The surface covered by this antibody Fv was a patch of beta strands and adjoining loops, where aliphatic side chains lay among arginines, glutamines and exposed backbone. It belonged to a T9SS type A sorting domain-containing protein from Phaeodactylibacter, possibly represented here by a single domain.

Target sequence: EPGTPPQLALFPNPARDFINFELRGARPAPDGVFRILDAQGRLLQSIPAREAPGTVVVPVQDWAAGAYVVQYLEGGQLRAAEQFLKVE

Starting antibody: VH: EVQLVESGGGLVQPGGSLRLSCVASGLTVNDFDMSWVRQAPGKGLEWVSAILAGGEFTYYSDSVKGRFTISRDSSMNTLYLQMDSLRVEDTAVYFCARKDLLESKSTGNFHYALAYWGQGTLVTVSS VL: QSVVTQPPSVSAAPGQKVTISCSGGSFIDDDYYVSWYQQLPGTAPKLLIYDNDERASGIPDRFSGSKSGTSATLDITGLQTGDEADYYCGTYDESTNRWVFGGGTKLTVL

Co-folded model of the target and the binder:
Amino acid sequence: EPGTPPQLALFPNPARDFINFELRGARPAPDGVFRILDAQGRLLQSIPAREAPGTVVVPVQDWAAGAYVVQYLEGGQLRAAEQFLKVE
Amino acid sequence: EVQLVESGGGLVQPGGSLRLSCVASGLTVNDFDMSWVRQAPGKGLEWVSAILAGGEFTYYSDSVKGRFTISRDSSMNTLYLQMDSLRVEDTAVYFCARKDLLESKSTGNFHYALAYWGQGTLVTVSS
Amino acid sequence: QSVVTQPPSVSAAPGQKVTISCSGGSFIDDDYYVSWYQQLPGTAPKLLIYDNDERASGIPDRFSGSKSGTSATLDITGLQTGDEADYYCGTYDESTNRWVFGGGTKLTVL
């Protein structure tokens, strides 16, 4: 696929106990990293893409309700981002 | 309350070195993307360097690349800027700043801004 | 690297309105979001506006921002002598992790 940027799929949204996400349109690069940030930009998790082949599952049952952002970076450069809502 | 306090500025000859520090309180510096921004006397703001949360990725403006190194020490909750091979044009007040991801009330989308700034430390490069 | 242009100065009397523009071609388009910073004399910059038009916490509503096409503006109404400062627009390029600032505008309240 020439030039198509990768896309993040997040589900379920809203999330209650878990958030699942996966990169679509491209395979994660060996130096790729997924980041999960809260609504202020505080890093909550950093997941090397090499440790996450396919769908990543993150438990969120203990996280505060609110908005969160998942980012995918290659070499530290943002390639895709999506947000989800965590509910009680 | 969030505070950022810079130190380590001073007078140095061209070709010399200085290390600037930015001590954070009210935040864990490793959890946020952080930047250095400088301002030469009578001039505007110029972005210098950034380090992403987690510390794996660092970035530099073309004017300082290869001479400056951004880093942090999680145990001291401190951001650093090591400045080597200093030039007269590096003379400036240096600020550290925290990059925040801020929600738009109208769209719900998130965008970055430099929400918190220190008061700056002056670096003078003169022979 | 790209030049972001602001007028070098603006002035108006107390109680009046000023508009400060920010333009820079590709850096002020639909893919970039503008923040505005106030720098009072001898102090650090302070965030006023993010996301083109959202006020930061504690910023009075006489400060407002907008963006149209390749141009962004900061409007200040009800000018006070304490508003005398330098004002900077800025944007963040997520693909390169760089900040770009305008050259700054000195506001004089006469």
């Amino acid at each position: 696929e020439p030039g198509t940027p990768p896309q993040l799929a997040l589900f379920p949204n809203p999330a209650r106990d878990f958030i699942n996400f996966e990169l679509r349109g491209a395979r994660p690069a060996p130096d790729g990293v997924f980041r999960i940030l809260d609504a202020q930009g505080r890093l909550l998790q950093s997941i090397p893409a090499r440790e996450a082949p396919g769908t990543v599952v993150v438990p969120v049952q203990d996280w505060a309700a609110g908005a969160y952002v998942v980012q995918y970076l290659e070499g530290g450069q943002l390639r895709a981002a999506e947000q989800f809502l965590k509910v009680e | 309350e969030v505070q950022l306090v810079e130190s380590g500025g001073g007078l140095v000859q061209p070709g010399g070195s200085l290390r600037l520090s930015c001590v954070a309180s009210g935040l864990t510096v490793n959890d946020f993307d952080m930047s250095w921004v400088r301002q030469a006397p009578g001039k505007g703001l110029e972005w210098v360097s950034a380090i992403l949360a987690g510390g794996e990725f660092t970035y530099y403006s073309d004017s300082v690349k290869g001479r400056f190194t951004i880093s942090r020490d999680s145990s001291m909750n401190t951001l650093y800027l090591q400045m080597d091979s200093l030039r007269v044009e590096d003379t400036a007040v240096y600020f550290c700043a925290r990059k925040d991801l801020l929600e738009s009330k109208s769209t719900g989308n998130f965008h970055y801004a430099l929400a918190y700034w220190g008061q700056g430390t002056l670096v003078t490069v003169s022979s | 690297q790209s030049v972001v242009t602001q007028p070098p100065s603006v002035s108006a009397a107390p109680g009046q309105k000023v508009t400060i523009s920010c333009s820079g071609g590709s850096f002020i388009d639909d893919d970039y979001y503008v923040s505005w910073y106030q720098q009072l004399p001898g102090t650090a910059p302070k965030l006023l506006i993010y996301d083109n038009d959202e006020r930061a916490s504690g910023i009075p509503d006489r400060f407002s921002g907008s963006k149209s096409g390749t141009s962004a503006t900061l409007d200040i109404t009800g000018l006070q002598t304490g508003d005398e400062a330098d004002y900077y627009c800025g944007t963040y390029d997520e693909s390169t992790n760089r900040w770009v600032f305008g050259g700054g505008t000195k506001l004089t309240v006469l």

All structures and outcomes came from a structure prediction model rather than experiment, and real binding may differ. Numbering is sequential along each chain. Antibody residues carry the prefix VH or VL, and unprefixed residues belong to the target. Each variant was built on and compared with the current lead, initially the starting antibody, and its mutations were kept only if it ranked higher.

VH L101V/Y112S ranked lower than the starting antibody. In CDR-H3, the leucine had rested against L37, G41 and V69. The shorter valine kept the backbone hydrogen bond with Q40 but packed only against G41, while serine gave up the tyrosine's hydrogen bond to Q71. Either loss of reach could have been responsible.

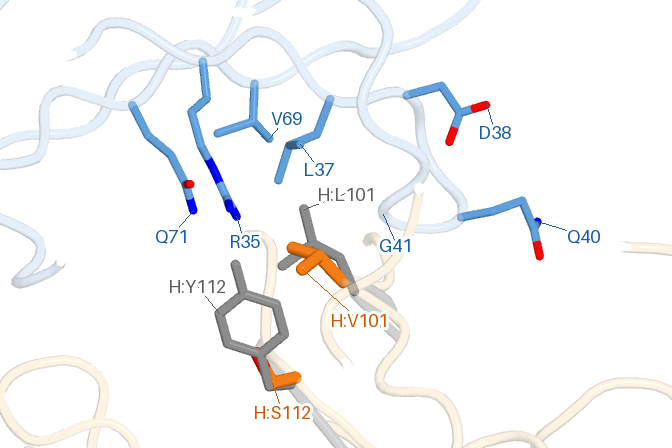
VH L101V/Y112S near target L37, G41, V69 and Q71, with old side chains gray, new ones orange and target residues blue. The close-ups each come from a single predicted structure, whose polar contacts are dashed; only those that persist from model to model count as bonds in the text.

VH D33G/L52I was predicted to be strongly deleterious. The CDR-H1 aspartate had formed a salt bridge with R35, while the CDR-H2 leucine had grazed R35, L73 and G76. The variant could not be placed reliably on the target. Removing the arginine's charge partner was a plausible cause, although the beta-branched isoleucine may have contributed.

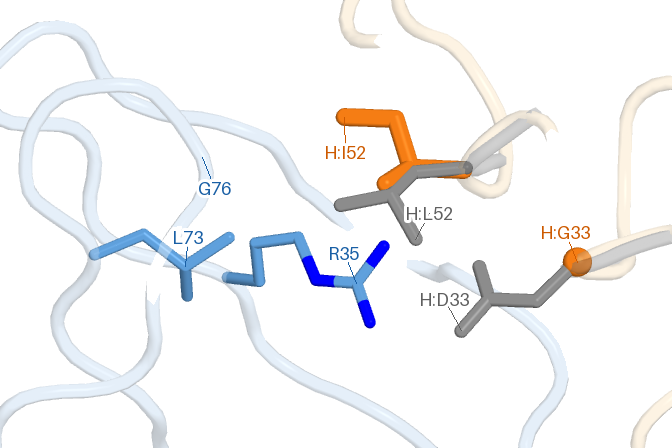
VH D33G/L52I laid onto the earlier design's pose, beside target R35, L73 and G76.

With VH F32L/Y112I, computed binding went down sharply. The CDR-H1 phenylalanine had lain against G41 and R42, and the tyrosine had bonded to Q71. Leucine lacks a flat ring and isoleucine a hydroxyl, but the modelled complex was too uncertain to show what either did instead.

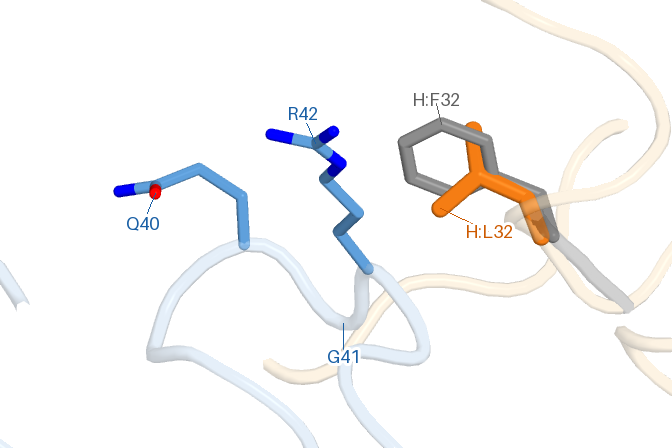
VH F32L beside target Q40, G41 and R42.

VH D100V/F110T ranked far lower. Within CDR-H3, the aspartate had only brushed Q40, whereas the phenylalanine had covered A39, A67, V69 and Q83. No trustworthy binding arrangement emerged. A small, polar threonine probably suited that largely nonpolar patch poorly, though the aspartate might also have supported the loop's shape.

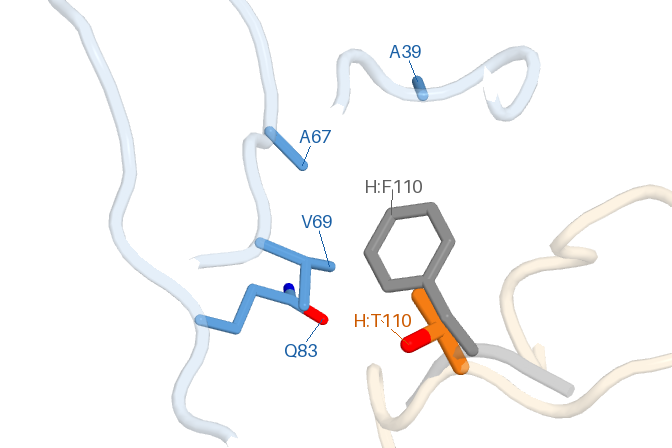
VH F110T with target A39, A67, V69 and Q83.

VH G55E with VL N97Q was predicted to be beneficial and became the current lead. In CDR-H2, glycine had made no lasting contact, whereas glutamate leaned on V33, as the methylene groups of a charged side chain can. In CDR-L3, glutamine merely skimmed G76, losing the asparagine's hydrogen bond to its backbone. Elsewhere, the VH A53 backbone gained a hydrogen bond to R35 and that of VL S95 lost one to Q77. Neither mutation could be credited alone.

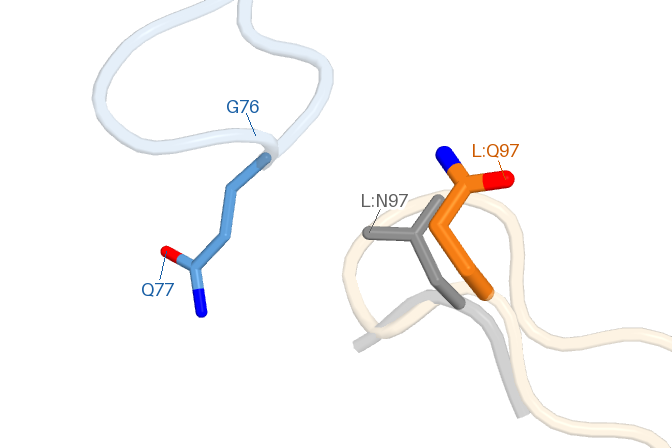
VL N97Q next to target G76 and Q77.

VH N109I/Y112F was expected to enhance affinity, and both mutations were carried forward. VH residue 109 stayed at the fringe of Q83. Removing the tyrosine hydroxyl exchanged the Q71 hydrogen bond for packing against L37, a natural partner for a nonpolar ring. Meanwhile, VH F110 gained a backbone hydrogen bond to Q83 but lost its packing on V69 and Q83, and the VH A53 bond to R35 disappeared. These mixed changes did not single out a cause.

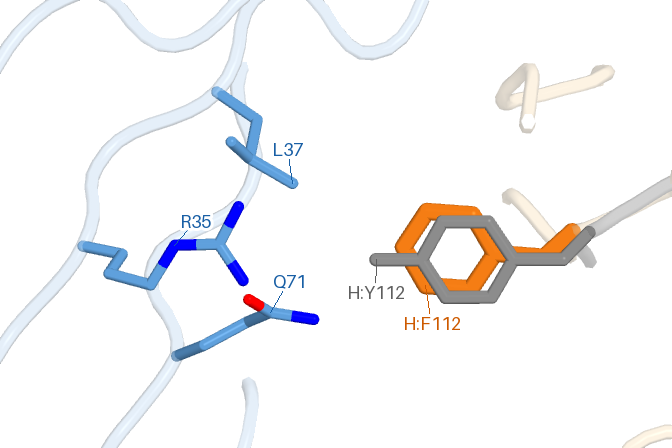
VH Y112F among target R35, L37 and Q71.

VH F110P with VL S95T was predicted to be very harmful. Proline touched Q83 but abandoned A39 and A67 and lost the backbone hydrogen bond, consistent with its lack of an amide hydrogen. VH L101 also came away from L37. The CDR-L3 threonine preserved the backbone bond that serine by then made with L78, making proline the likelier culprit.

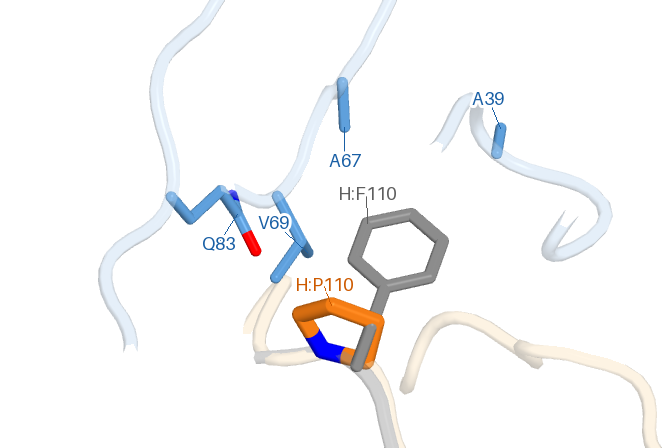
VH F110P facing target A39, A67, V69 and Q83.

VH A115E was predicted to be neutral and was not kept. Neither side chain at this CDR-H3 position made steady contact with the target, so the added charge apparently had nothing there to attract or repel.

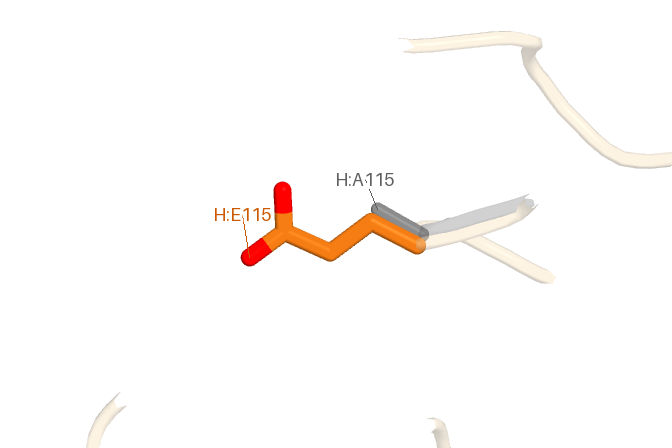
VH A115E, with no target residue close enough to be drawn.

Computed binding went up with VH F32W, which joined the current lead. Tryptophan lay against Q40, G41 and R42, just as phenylalanine had in the preceding lead, and the VH A53 backbone bond to R35 returned. Here the gain could be assigned to a single mutation. The broader indole ring may have covered the target loop more fully, since glycine leaves its backbone open to a flat partner.

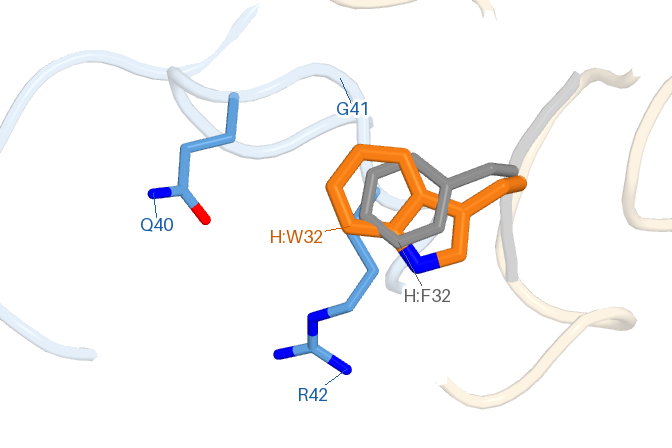
VH F32W against target Q40, G41 and R42.

VH F110Y with VL S95T ranked about level with the current lead and was set aside. Tyrosine retained the packing on A39 and A67 and the backbone bond to Q83, though not the packing on V69 and Q83 that phenylalanine had regained. Threonine again held the L78 bond. VH A53 lost its bond to R35, but the positive VH K99 also moved away from that arginine. The result suggested that either aromatic ring would serve, and strengthened the case against the earlier proline.

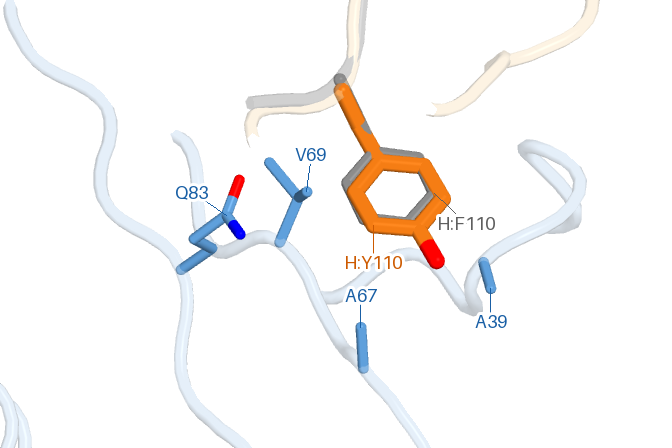
VH F110Y alongside target A39, A67, V69 and Q83.

VH F57Y left computed binding essentially unchanged. The CDR-H2 phenylalanine had contacted V33, L73, G75 and G76. Tyrosine stayed on the glycines and hydrogen bonded to the backbone of the target's D31, perhaps offsetting the lost hydrophobic contacts.

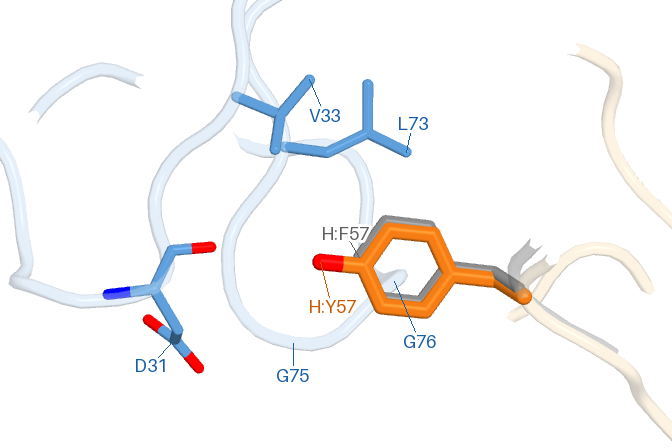
VH F57Y with target D31, V33, L73, G75 and G76.

VL E94Q was predicted to be harmless but brought no gain. Both glutamate and glutamine rested on L78, suggesting that this CDR-L3 contact relied on their similar shape more than on charge.

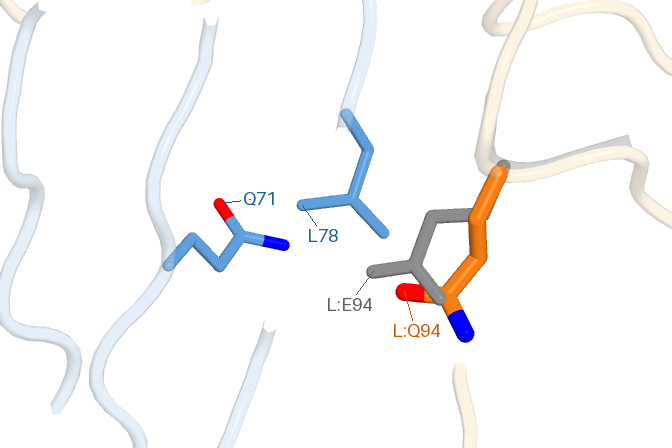
VL E94Q near target Q71 and L78.

VH D31T/W32Q was expected to reduce affinity greatly. Threonine kept the backbone hydrogen bond with L43 but lost the aspartate's salt bridge and packing with R42. Glutamine only grazed the loop that tryptophan had covered, and the backbone bond between VH L101 and Q40 broke. Charge pairing and ring packing vanished together, so their shares could not be separated.

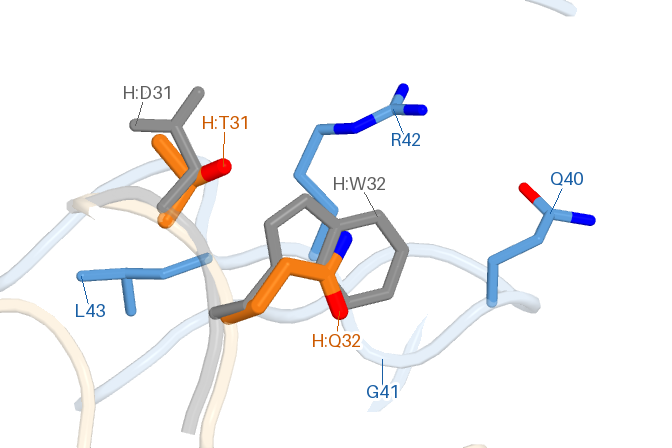
VH D31T/W32Q beside target Q40, G41, R42 and L43.

VH D33E/Y59S ranked far below the current lead. Glutamate preserved the negative charge yet failed to keep the R35 salt bridge, possibly because its extra methylene misplaced the carboxylate. In CDR-H2, serine lost the tyrosine's packing and hydrogen bond at G76. VH E55 and VH F57 also left V33, and new G76 contacts from VH L52 and VL Q97 evidently did not compensate.

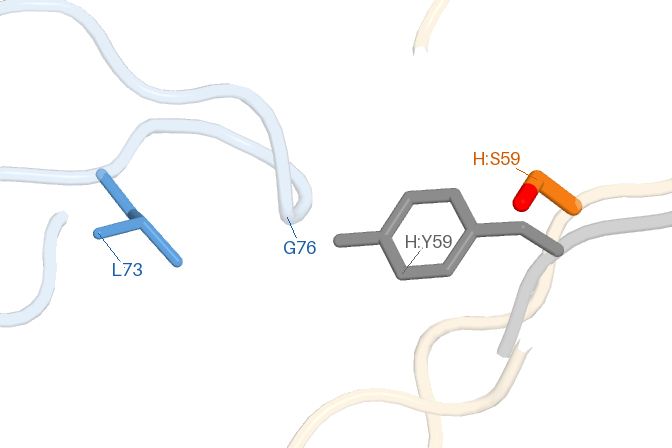
VH Y59S next to target L73 and G76.

VH L52R/F112G was predicted to be deleterious. In the current lead, the leucine packed against R35. Arginine reached L73 and bonded to the G76 backbone, but brought a positive charge close to R35, while glycine gave up the L37 contact. Repulsion, lost packing or a more flexible CDR-H3 could each have contributed.

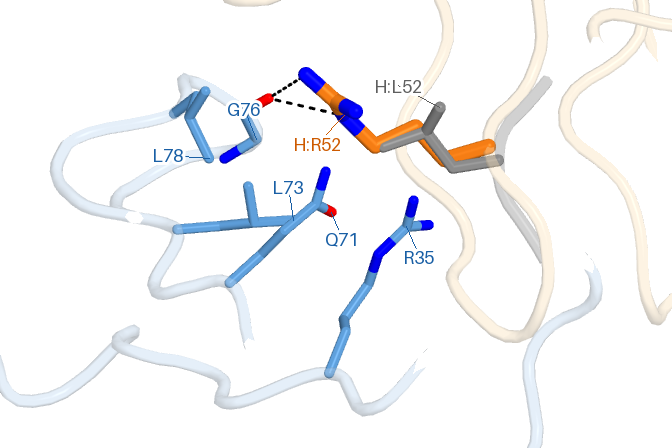
VH L52R among target R35, Q71, L73, G76 and L78.

VH I109N/F112A ranked about the same as the current lead, which stayed in place. Asparagine brushed Q83 as isoleucine had, alanine fell short of L37, and VH F110 lost its backbone bond to Q83. The contacts did not explain why this cost so little. A ring at VH 112 thus seemed dispensable here, hinting that VH L101V and VH L52R had mattered in their respective pairs.

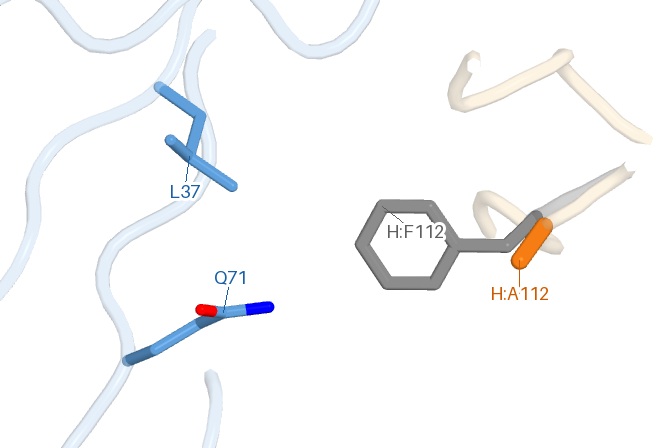
VH F112A near target L37 and Q71.

The best design overall carried VH F32W/G55E/N109I/Y112F and VL N97Q. It ranked far higher than the starting antibody, and its interface was predicted with confidence.

Final antibody: VH: EVQLVESGGGLVQPGGSLRLSCVASGLTVNDWDMSWVRQAPGKGLEWVSAILAGEEFTYYSDSVKGRFTISRDSSMNTLYLQMDSLRVEDTAVYFCARKDLLESKSTGIFHFALAYWGQGTLVTVSS VL: QSVVTQPPSVSAAPGQKVTISCSGGSFIDDDYYVSWYQQLPGTAPKLLIYDNDERASGIPDRFSGSKSGTSATLDITGLQTGDEADYYCGTYDESTQRWVFGGGTKLTVL

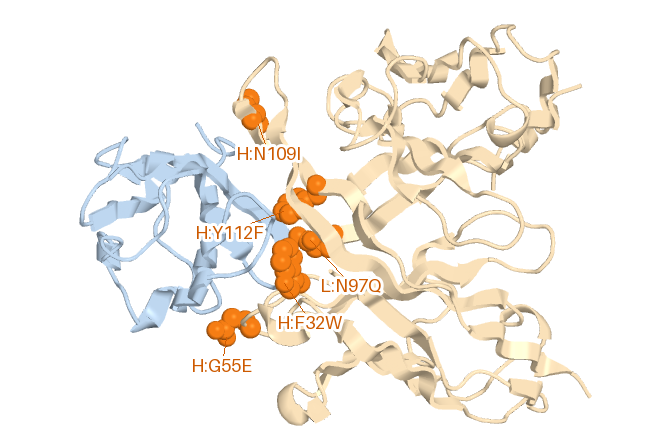
The whole final complex, with the target pale blue, the antibody pale orange and side chains that differ from the start as orange spheres.

Taken together, the predictions favored a binder that met the target's arginines with aspartates, VH D31 for R42 and VH D33 for R35, and covered the loop from Q40 to R42 with a broad aromatic side chain, preferably tryptophan, at VH 32. They also favored leucine at VH 101 reaching L37 and V69, phenylalanine or tyrosine at VH 110 over A39 and A67, and aromatic rings at VH 57 and VH 59 against G76. VH 112, VH 115 and VL 94 allowed more freedom. The changes to avoid, inferred from paired mutations, were replacing either aspartate (even with glutamate at VH 33), shortening VH L101, removing the aromatic rings at VH 32, VH 59 or VH 110, and adding positive charge beside R35.